Heavy and light chain replacements in an antibody Fv against an HPr domain-containing protein

The target is the HPr domain-containing protein from Bacillus taeanensis; the sequence shown may be one domain of it.

Target sequence: MELTTPCLMTKHFDHQKILKLVSKANQFDSYILIVLDQKLINAKSILSAAALNGITGQIRLRAKGTDSEQALETLKQICIEC

Starting antibody, heavy and light variable domains: VH: QVQLKESGPGLVAPSQSLSITCTVSGFSLTDSTVNWVRQPPGKGLEWLGMIFGNGDTRYNSALKSRLSISKDNSKSQVFLKMNSLHTDDTARYYCARSLNLNMAYWGQGTTLTVSS VL: DIQMTQSPASLSASVGETVTITCRASGNIHVYLAWYQQKQGKSPQLLVYYADELEDGVPSRFSGSGSGTQYSLKINSLQPEDFGSYYCQHIVNFPRTFGGGTKLEIK

The complexes and the binding outcomes described on this page all come from a structure prediction model, and none has been measured. Residues are numbered sequentially along each chain as shown.

1. The first mutant carries light Val92Phe, in CDR-L3, and the replacement is expected to hurt binding. The start stays the running best. Val92 uses its backbone to hydrogen-bond target Gln77. Phe92 keeps that bond, adds a backbone bond to target Lys76, and lays its ring against Gln77 and Ile80. Elsewhere, heavy Ser98 loses its hydrogen bond to target Glu69, while heavy Asp31 and Asn54 gain bonds to Met1 and Thr66. The contacts near the replacement look richer, so they do not explain the result; the much larger side chain may simply fit less comfortably.

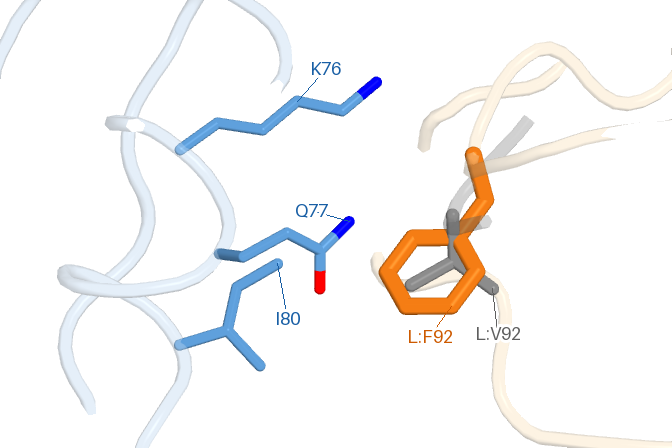
Light Val92Phe in close-up, with the old side chain in gray, the new one in orange and target residues Lys76, Gln77 and Ile80 in blue. These views use one predicted model apiece and draw its polar contacts as dashes; the discussion ignores those that don't recur across predictions.

2. Light Tyr50Lys, in CDR-L2, gives a mutant whose predicted affinity is lower, so the running best is unchanged. Tyr50 hydrogen-bonds target Thr5 and rests on Thr5 and Pro6. Lys50 still touches Pro6 but bonds to Gln58 instead. Nearby, light Glu53 loses its salt bridge with target Arg60, and heavy Leu101 no longer packs against Glu69. A likely reason is charge: a second positive group in this area may disturb the pairing between Glu53 and Arg60.

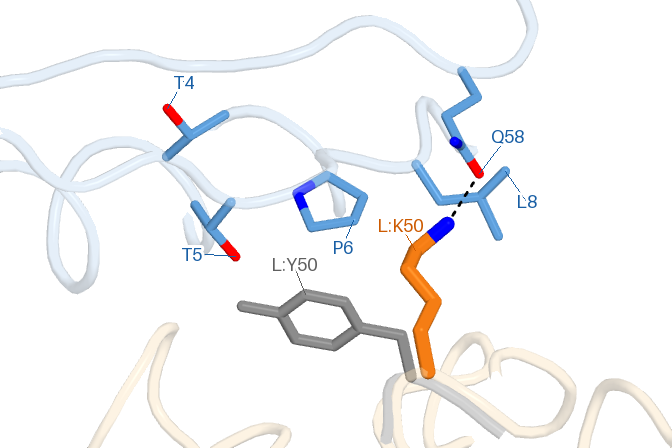
Light Tyr50Lys in close-up, with target residues Thr4, Thr5, Pro6, Leu8 and Gln58.

3. In the next mutant, light His30Arg in CDR-L1, predicted affinity is essentially unchanged, and the replacement is not carried forward. His30 sits against target Leu8 and Ile80. Arg30 covers the same residues and also hydrogen-bonds their backbones, while the bond between heavy Ser98 and target Glu69 disappears. The added bonds bring no predicted gain, perhaps because a charged side chain suits this largely nonpolar spot no better than histidine does.

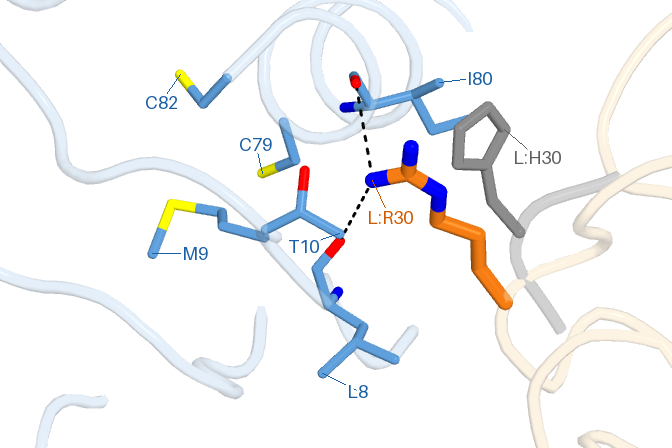
Light His30Arg in close-up, with target residues Leu8, Met9, Thr10, Cys79, Ile80 and Cys82.

4. Heavy Phe52Thr, in CDR-H2, is expected to hurt, and the running best stands. The Phe52 ring lies across target Glu69 and Gln70. Thr52 makes only slight contact with Glu69 and none of note with Gln70. Heavy Leu101 also stops packing on Glu69, and heavy Ser98 loses its bond there. The small side chain probably leaves a surface uncovered that the aromatic ring had filled.

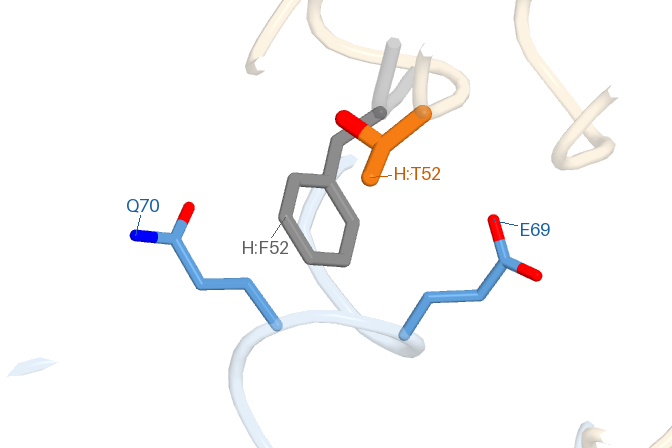
Heavy Phe52Thr in close-up, with target residues Glu69 and Gln70.

5. Position 50 of the light chain is tried again, now as Tyr50Asn. Predicted affinity is higher, and this mutant becomes the running best. Asn50 gives up the hydrogen bond to target Thr5 and keeps only its packing on Pro6. In exchange, heavy Leu101 now packs on Thr5 and Leu72, although heavy Ser98 again loses its bond to Glu69. One reading is that the smaller, uncharged side chain leaves room for Leu101 to settle, without the extra charge that Lys50 brought.

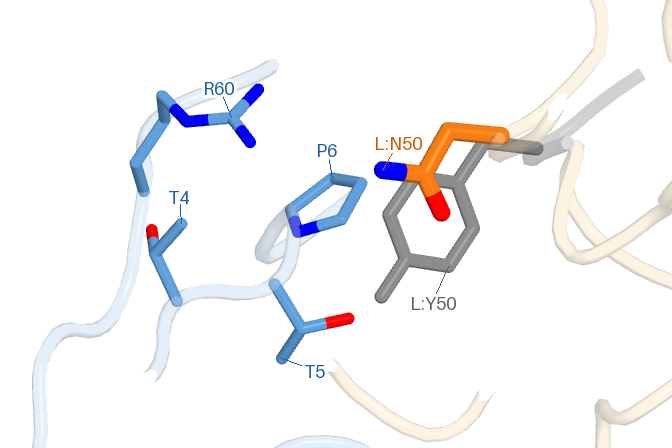
Light Tyr50Asn in close-up, with target residues Thr4, Thr5, Pro6 and Arg60.

6. This mutant combines heavy Thr33Ser, in CDR-H1, with heavy Phe52Ile. Its predicted affinity is far lower, and the running best keeps Thr33 and Phe52. Ser33 retains the hydrogen bond to target Glu69 but loses the packing that Thr33 had there. Ile52 still packs on Gln70, as Phe52 does. The contacts account for little of so large a drop. The loss of the aromatic ring may contribute, but the pair cannot be separated.

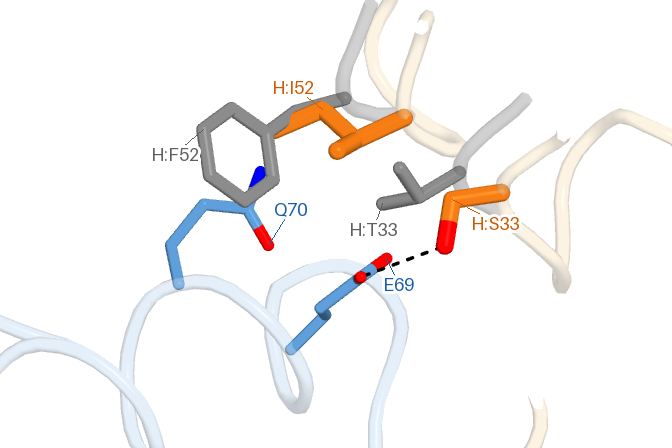
Heavy Phe52Ile and Thr33Ser in close-up, with target residues Glu69 and Gln70.

7. Heavy Phe52Ser and heavy Asn100Thr, the latter in CDR-H3, are made together. The pair is expected to hurt badly, and neither replacement is kept. In the running best, Phe52 packs on target Gln70, while the Asn100 side chain hydrogen-bonds the backbone of Thr4 and packs against it. For the mutant, the model places neither new side chain reliably against the target, so there are no new contacts to interpret. Both replacements shrink the side chain, which may weaken the hold on the target, but their shares are unknown.

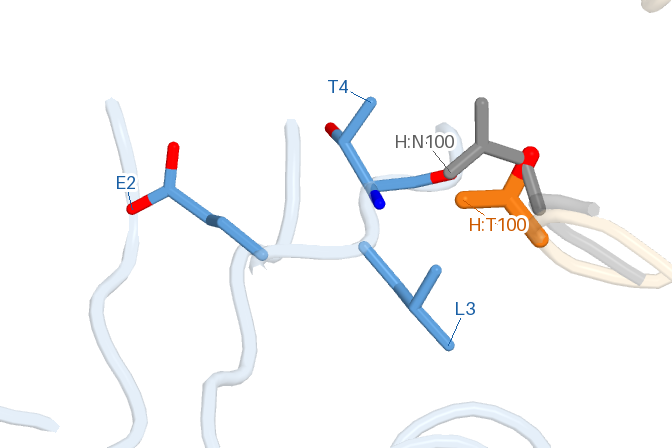
Heavy Asn100Thr in close-up, laid onto the pose of the earlier design, with target residues Glu2, Leu3 and Thr4.

8. Two neighbors in CDR-H2 change at once, heavy Gly53Lys and heavy Asn54His. Predicted affinity falls steeply, and the running best is retained. Gly53 hardly meets the target, whereas Lys53 bonds to the backbone of Gly65 and to Ser68 and packs on Thr66. His54 keeps the bond that Asn54 makes to Gln70 and adds packing on Asp67 and Gln70. Meanwhile heavy Asn100 loses its packing on Thr4, and heavy Leu101 loses Thr5 and Leu72. The bulk added in CDR-H2 may shift CDR-H3 off its surface; which replacement matters more is unclear.

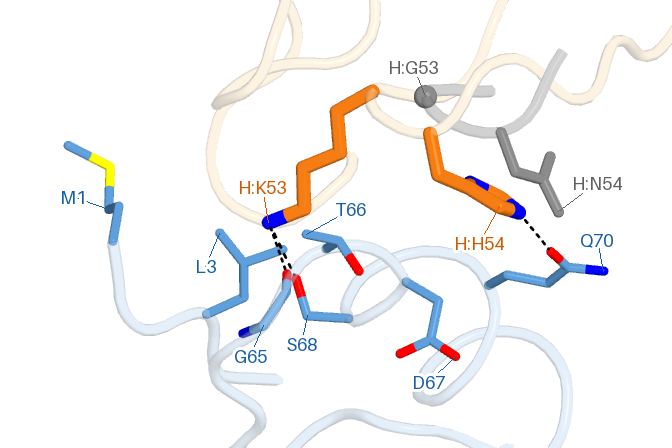
Heavy Gly53Lys and Asn54His in close-up, with target residues Met1, Leu3, Gly65, Thr66, Asp67, Ser68 and Gln70.

9. Heavy Asp31Gly, in CDR-H1, leaves predicted affinity about where it was, and Asp31 stays in the running best. Asp31 packs on target Thr66; Gly31, having no side chain, scarcely reaches it. That so little changes suggests this contact contributes little to the predicted binding.

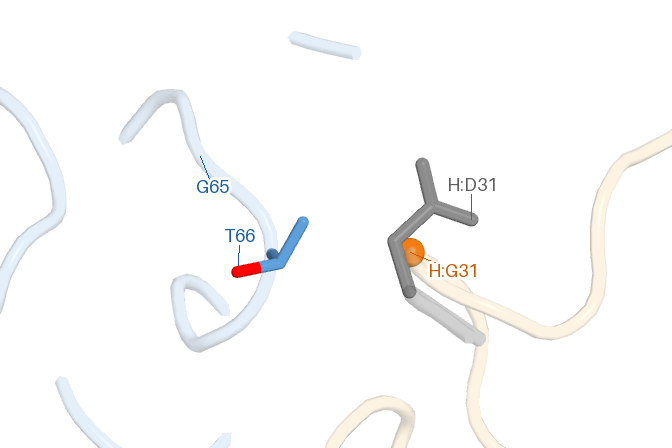
Heavy Asp31Gly in close-up, with target residues Gly65 and Thr66.

10. With heavy Thr30Lys, also in CDR-H1, the prediction is again roughly level, and the running best does not change. Both Thr30 and Lys30 sit at the margin, with only faint contact to target Thr66. Heavy Leu99 picks up packing on Met1, without a visible benefit. A residue this far out probably has little influence, whatever its charge.

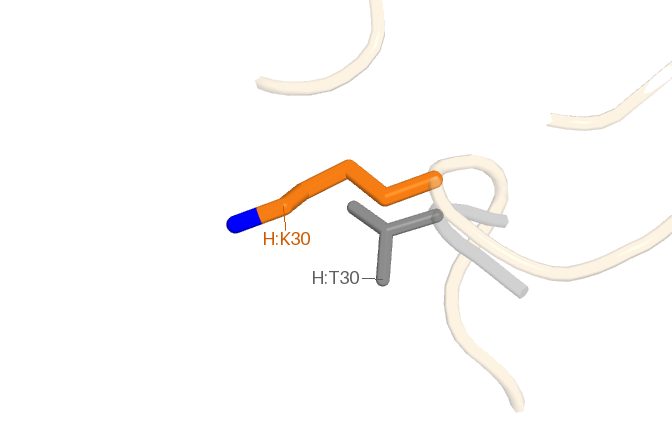
Heavy Thr30Lys in close-up, with no target residue close enough to be drawn.

11. Light Val92Phe returns, this time beside light Asn50. The mutant is expected to bind less well, and Val92 remains. Phe92 keeps the backbone hydrogen bond to target Gln77 and adds packing on Ile80, but light Val31 loses its contact with Leu8. As before, the larger side chain may crowd its surroundings, and the local gain does not make up for it.

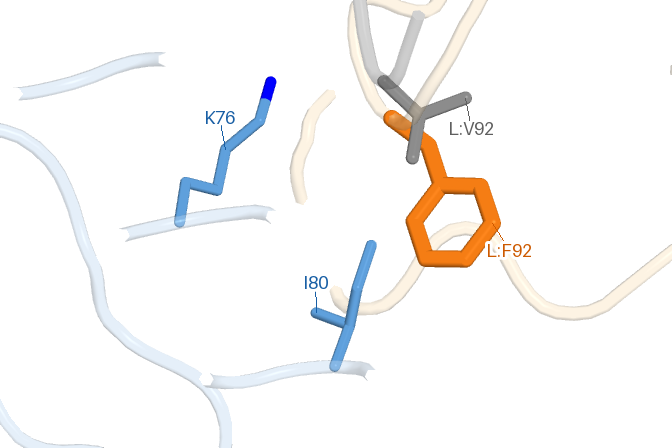
Light Val92Phe in close-up, with target residues Lys76 and Ile80.

12. Heavy Asn54Arg is expected to help, and this mutant is the new running best. Asn54 hydrogen-bonds target Gln70. Arg54 lets that bond go, forming instead a salt bridge with Asp29, a hydrogen bond to Thr66 and packing on Asp67. Heavy Leu99 also packs on Met1. A positive charge plausibly suits this spot because two target aspartates lie close by.

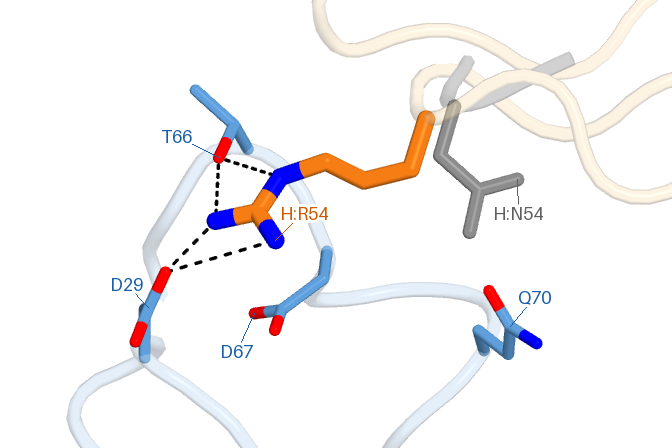
Heavy Asn54Arg in close-up, with target residues Asp29, Thr66, Asp67 and Gln70.

13. Heavy Leu101Ile, in CDR-H3, sends predicted affinity sharply down, and Leu101 is kept. Leu101 packs on target Thr5, Glu69, Leu72 and Lys76. Ile101 has only loose contact with Thr5, Glu69 and Lys76, along with Glu73, and loses Leu72. Heavy Leu99 and Asn100 also lose their packing on Met1 and Thr4. The two side chains are equally greasy and equal in size, so the difference probably lies in shape: isoleucine branches closer to the backbone.

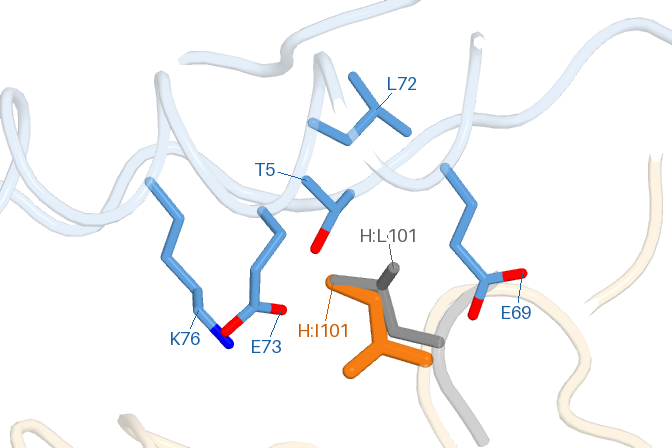
Heavy Leu101Ile in close-up, with target residues Thr5, Glu69, Leu72, Glu73 and Lys76.

14. One mutant joins heavy Phe52Tyr with light His30Tyr. Its predicted affinity is higher, and both replacements enter the running best. Tyr52 packs on target Glu69 and Gln70 just as Phe52 does. Tyr30 extends the old contact with Ile80 to Leu8 and Thr10. Around it, light Val31 packs on Pro6, and light Tyr32 gains a bond to the backbone of Leu8 and packing on Ile80. The new contacts cluster around Tyr30, whose broad aromatic ring suits a mostly nonpolar patch, but the two replacements are not tested apart.

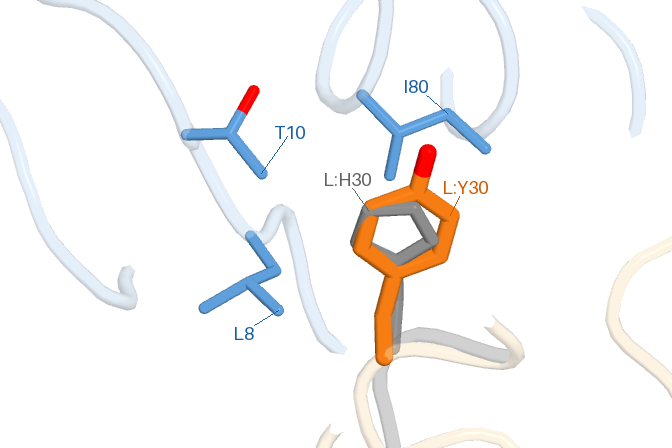
Light His30Tyr in close-up, with target residues Leu8, Thr10 and Ile80.

15. Heavy Asn100Val is expected to hurt severely, so Asn100 stays. The Asn100 side chain bonds to the backbone of target Thr4 and packs on that residue; Val100 has just a weak touch on Leu3 and Thr4. Heavy Tyr52 and Leu101 lose contacts with Glu69, and Leu101 also leaves Leu72, even though heavy Ser98 regains its bond to Glu69. Valine's side chain cannot hydrogen-bond, which probably accounts for part of the loss.

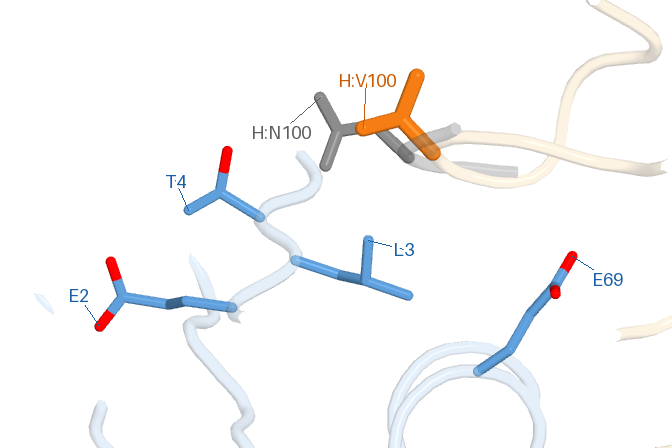
Heavy Asn100Val in close-up, with target residues Glu2, Leu3, Thr4 and Glu69.

16. For heavy Tyr52Gln, predicted affinity is much lower, and the running best holds. Tyr52 packs on target Glu69 and Gln70, while Gln52 keeps only Gln70. Light Tyr32 also loses its bond to the backbone of Leu8. Glutamine is fairly long and polar but has no ring, so the aromatic surface seems to be what is missed.

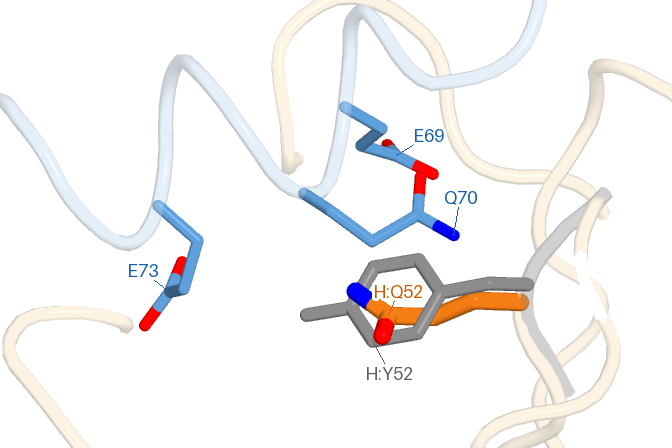
Heavy Tyr52Gln in close-up, with target residues Glu69, Gln70 and Glu73.

17. Heavy Arg54Asn restores the original residue at position 54. Predicted affinity is lower, and Arg54 stays in place. The salt bridge with target Asp29, the bond to Thr66 and the packing on Thr66 and Asp67 all go, and Asn54 returns to bonding Gln70. The neutral side chain cannot replace the charge pairing, which fits the earlier gain from arginine.

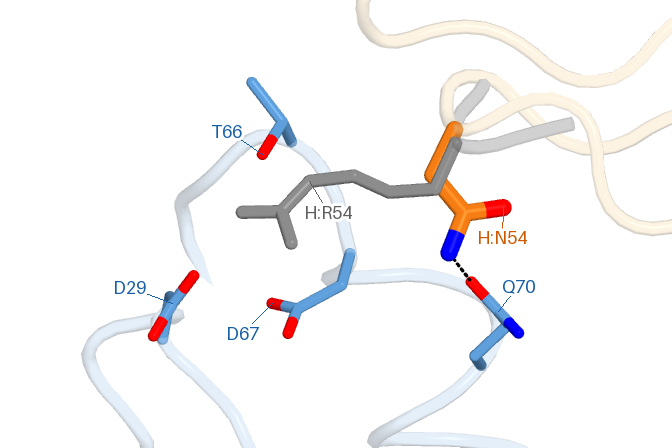
Heavy Arg54Asn in close-up, with target residues Asp29, Thr66, Asp67 and Gln70.

The overall best is therefore the mutant from paragraph 14, with heavy Phe52Tyr and Asn54Arg and light His30Tyr and Tyr50Asn. Its predicted affinity is far higher than that of the start, and the model is confident of its interface.

Final antibody, heavy and light variable domains: VH: QVQLKESGPGLVAPSQSLSITCTVSGFSLTDSTVNWVRQPPGKGLEWLGMIYGRGDTRYNSALKSRLSISKDNSKSQVFLKMNSLHTDDTARYYCARSLNLNMAYWGQGTTLTVSS VL: DIQMTQSPASLSASVGETVTITCRASGNIYVYLAWYQQKQGKSPQLLVYNADELEDGVPSRFSGSGSGTQYSLKINSLQPEDFGSYYCQHIVNFPRTFGGGTKLEIK

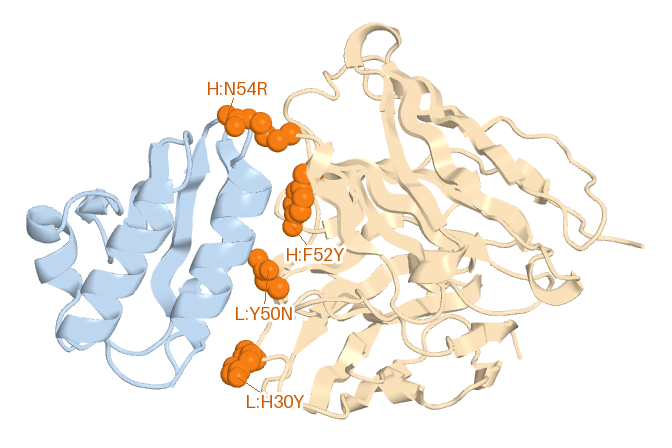
The whole final complex, with the target in pale blue, the antibody in pale orange and the side chains that differ from the start as orange spheres.

What this target wants from a binder

The predictions favor an aromatic side chain at heavy 52, lying on target Glu69 and Gln70. Threonine and glutamine each do worse there alone, and isoleucine and serine do worse in pairs. Tyrosine arrives together with light Tyr30, so its edge over phenylalanine is unproven. Heavy 101 wants leucine, whose shape reaches Thr5, Glu69, Leu72 and Lys76; isoleucine does not substitute. Heavy 100 wants asparagine, bonded to the backbone of Thr4. Heavy 54 favors arginine, near Asp29 and Asp67.

On the light chain, position 50 favors a small, neutral, polar residue beside Pro6, and lysine is best avoided. Position 92 favors valine over phenylalanine. A tyrosine at position 30 looks promising against Leu8, Thr10 and Ile80, though its share of the gain is uncertain, and arginine there changes little. Light Glu53 and Arg96, which pair with target Arg60 and Glu73, are worth keeping, although neither is tested directly.

Heavy 30 and 31 tolerate the replacements tried. Extra contacts alone are a poor guide: light Phe92 and the heavy Lys53 and His54 pair both gain some and still fare worse. The hydrogen bond from heavy Ser98 to Glu69 is no guide either, since it vanishes in a better mutant and returns in a much worse one.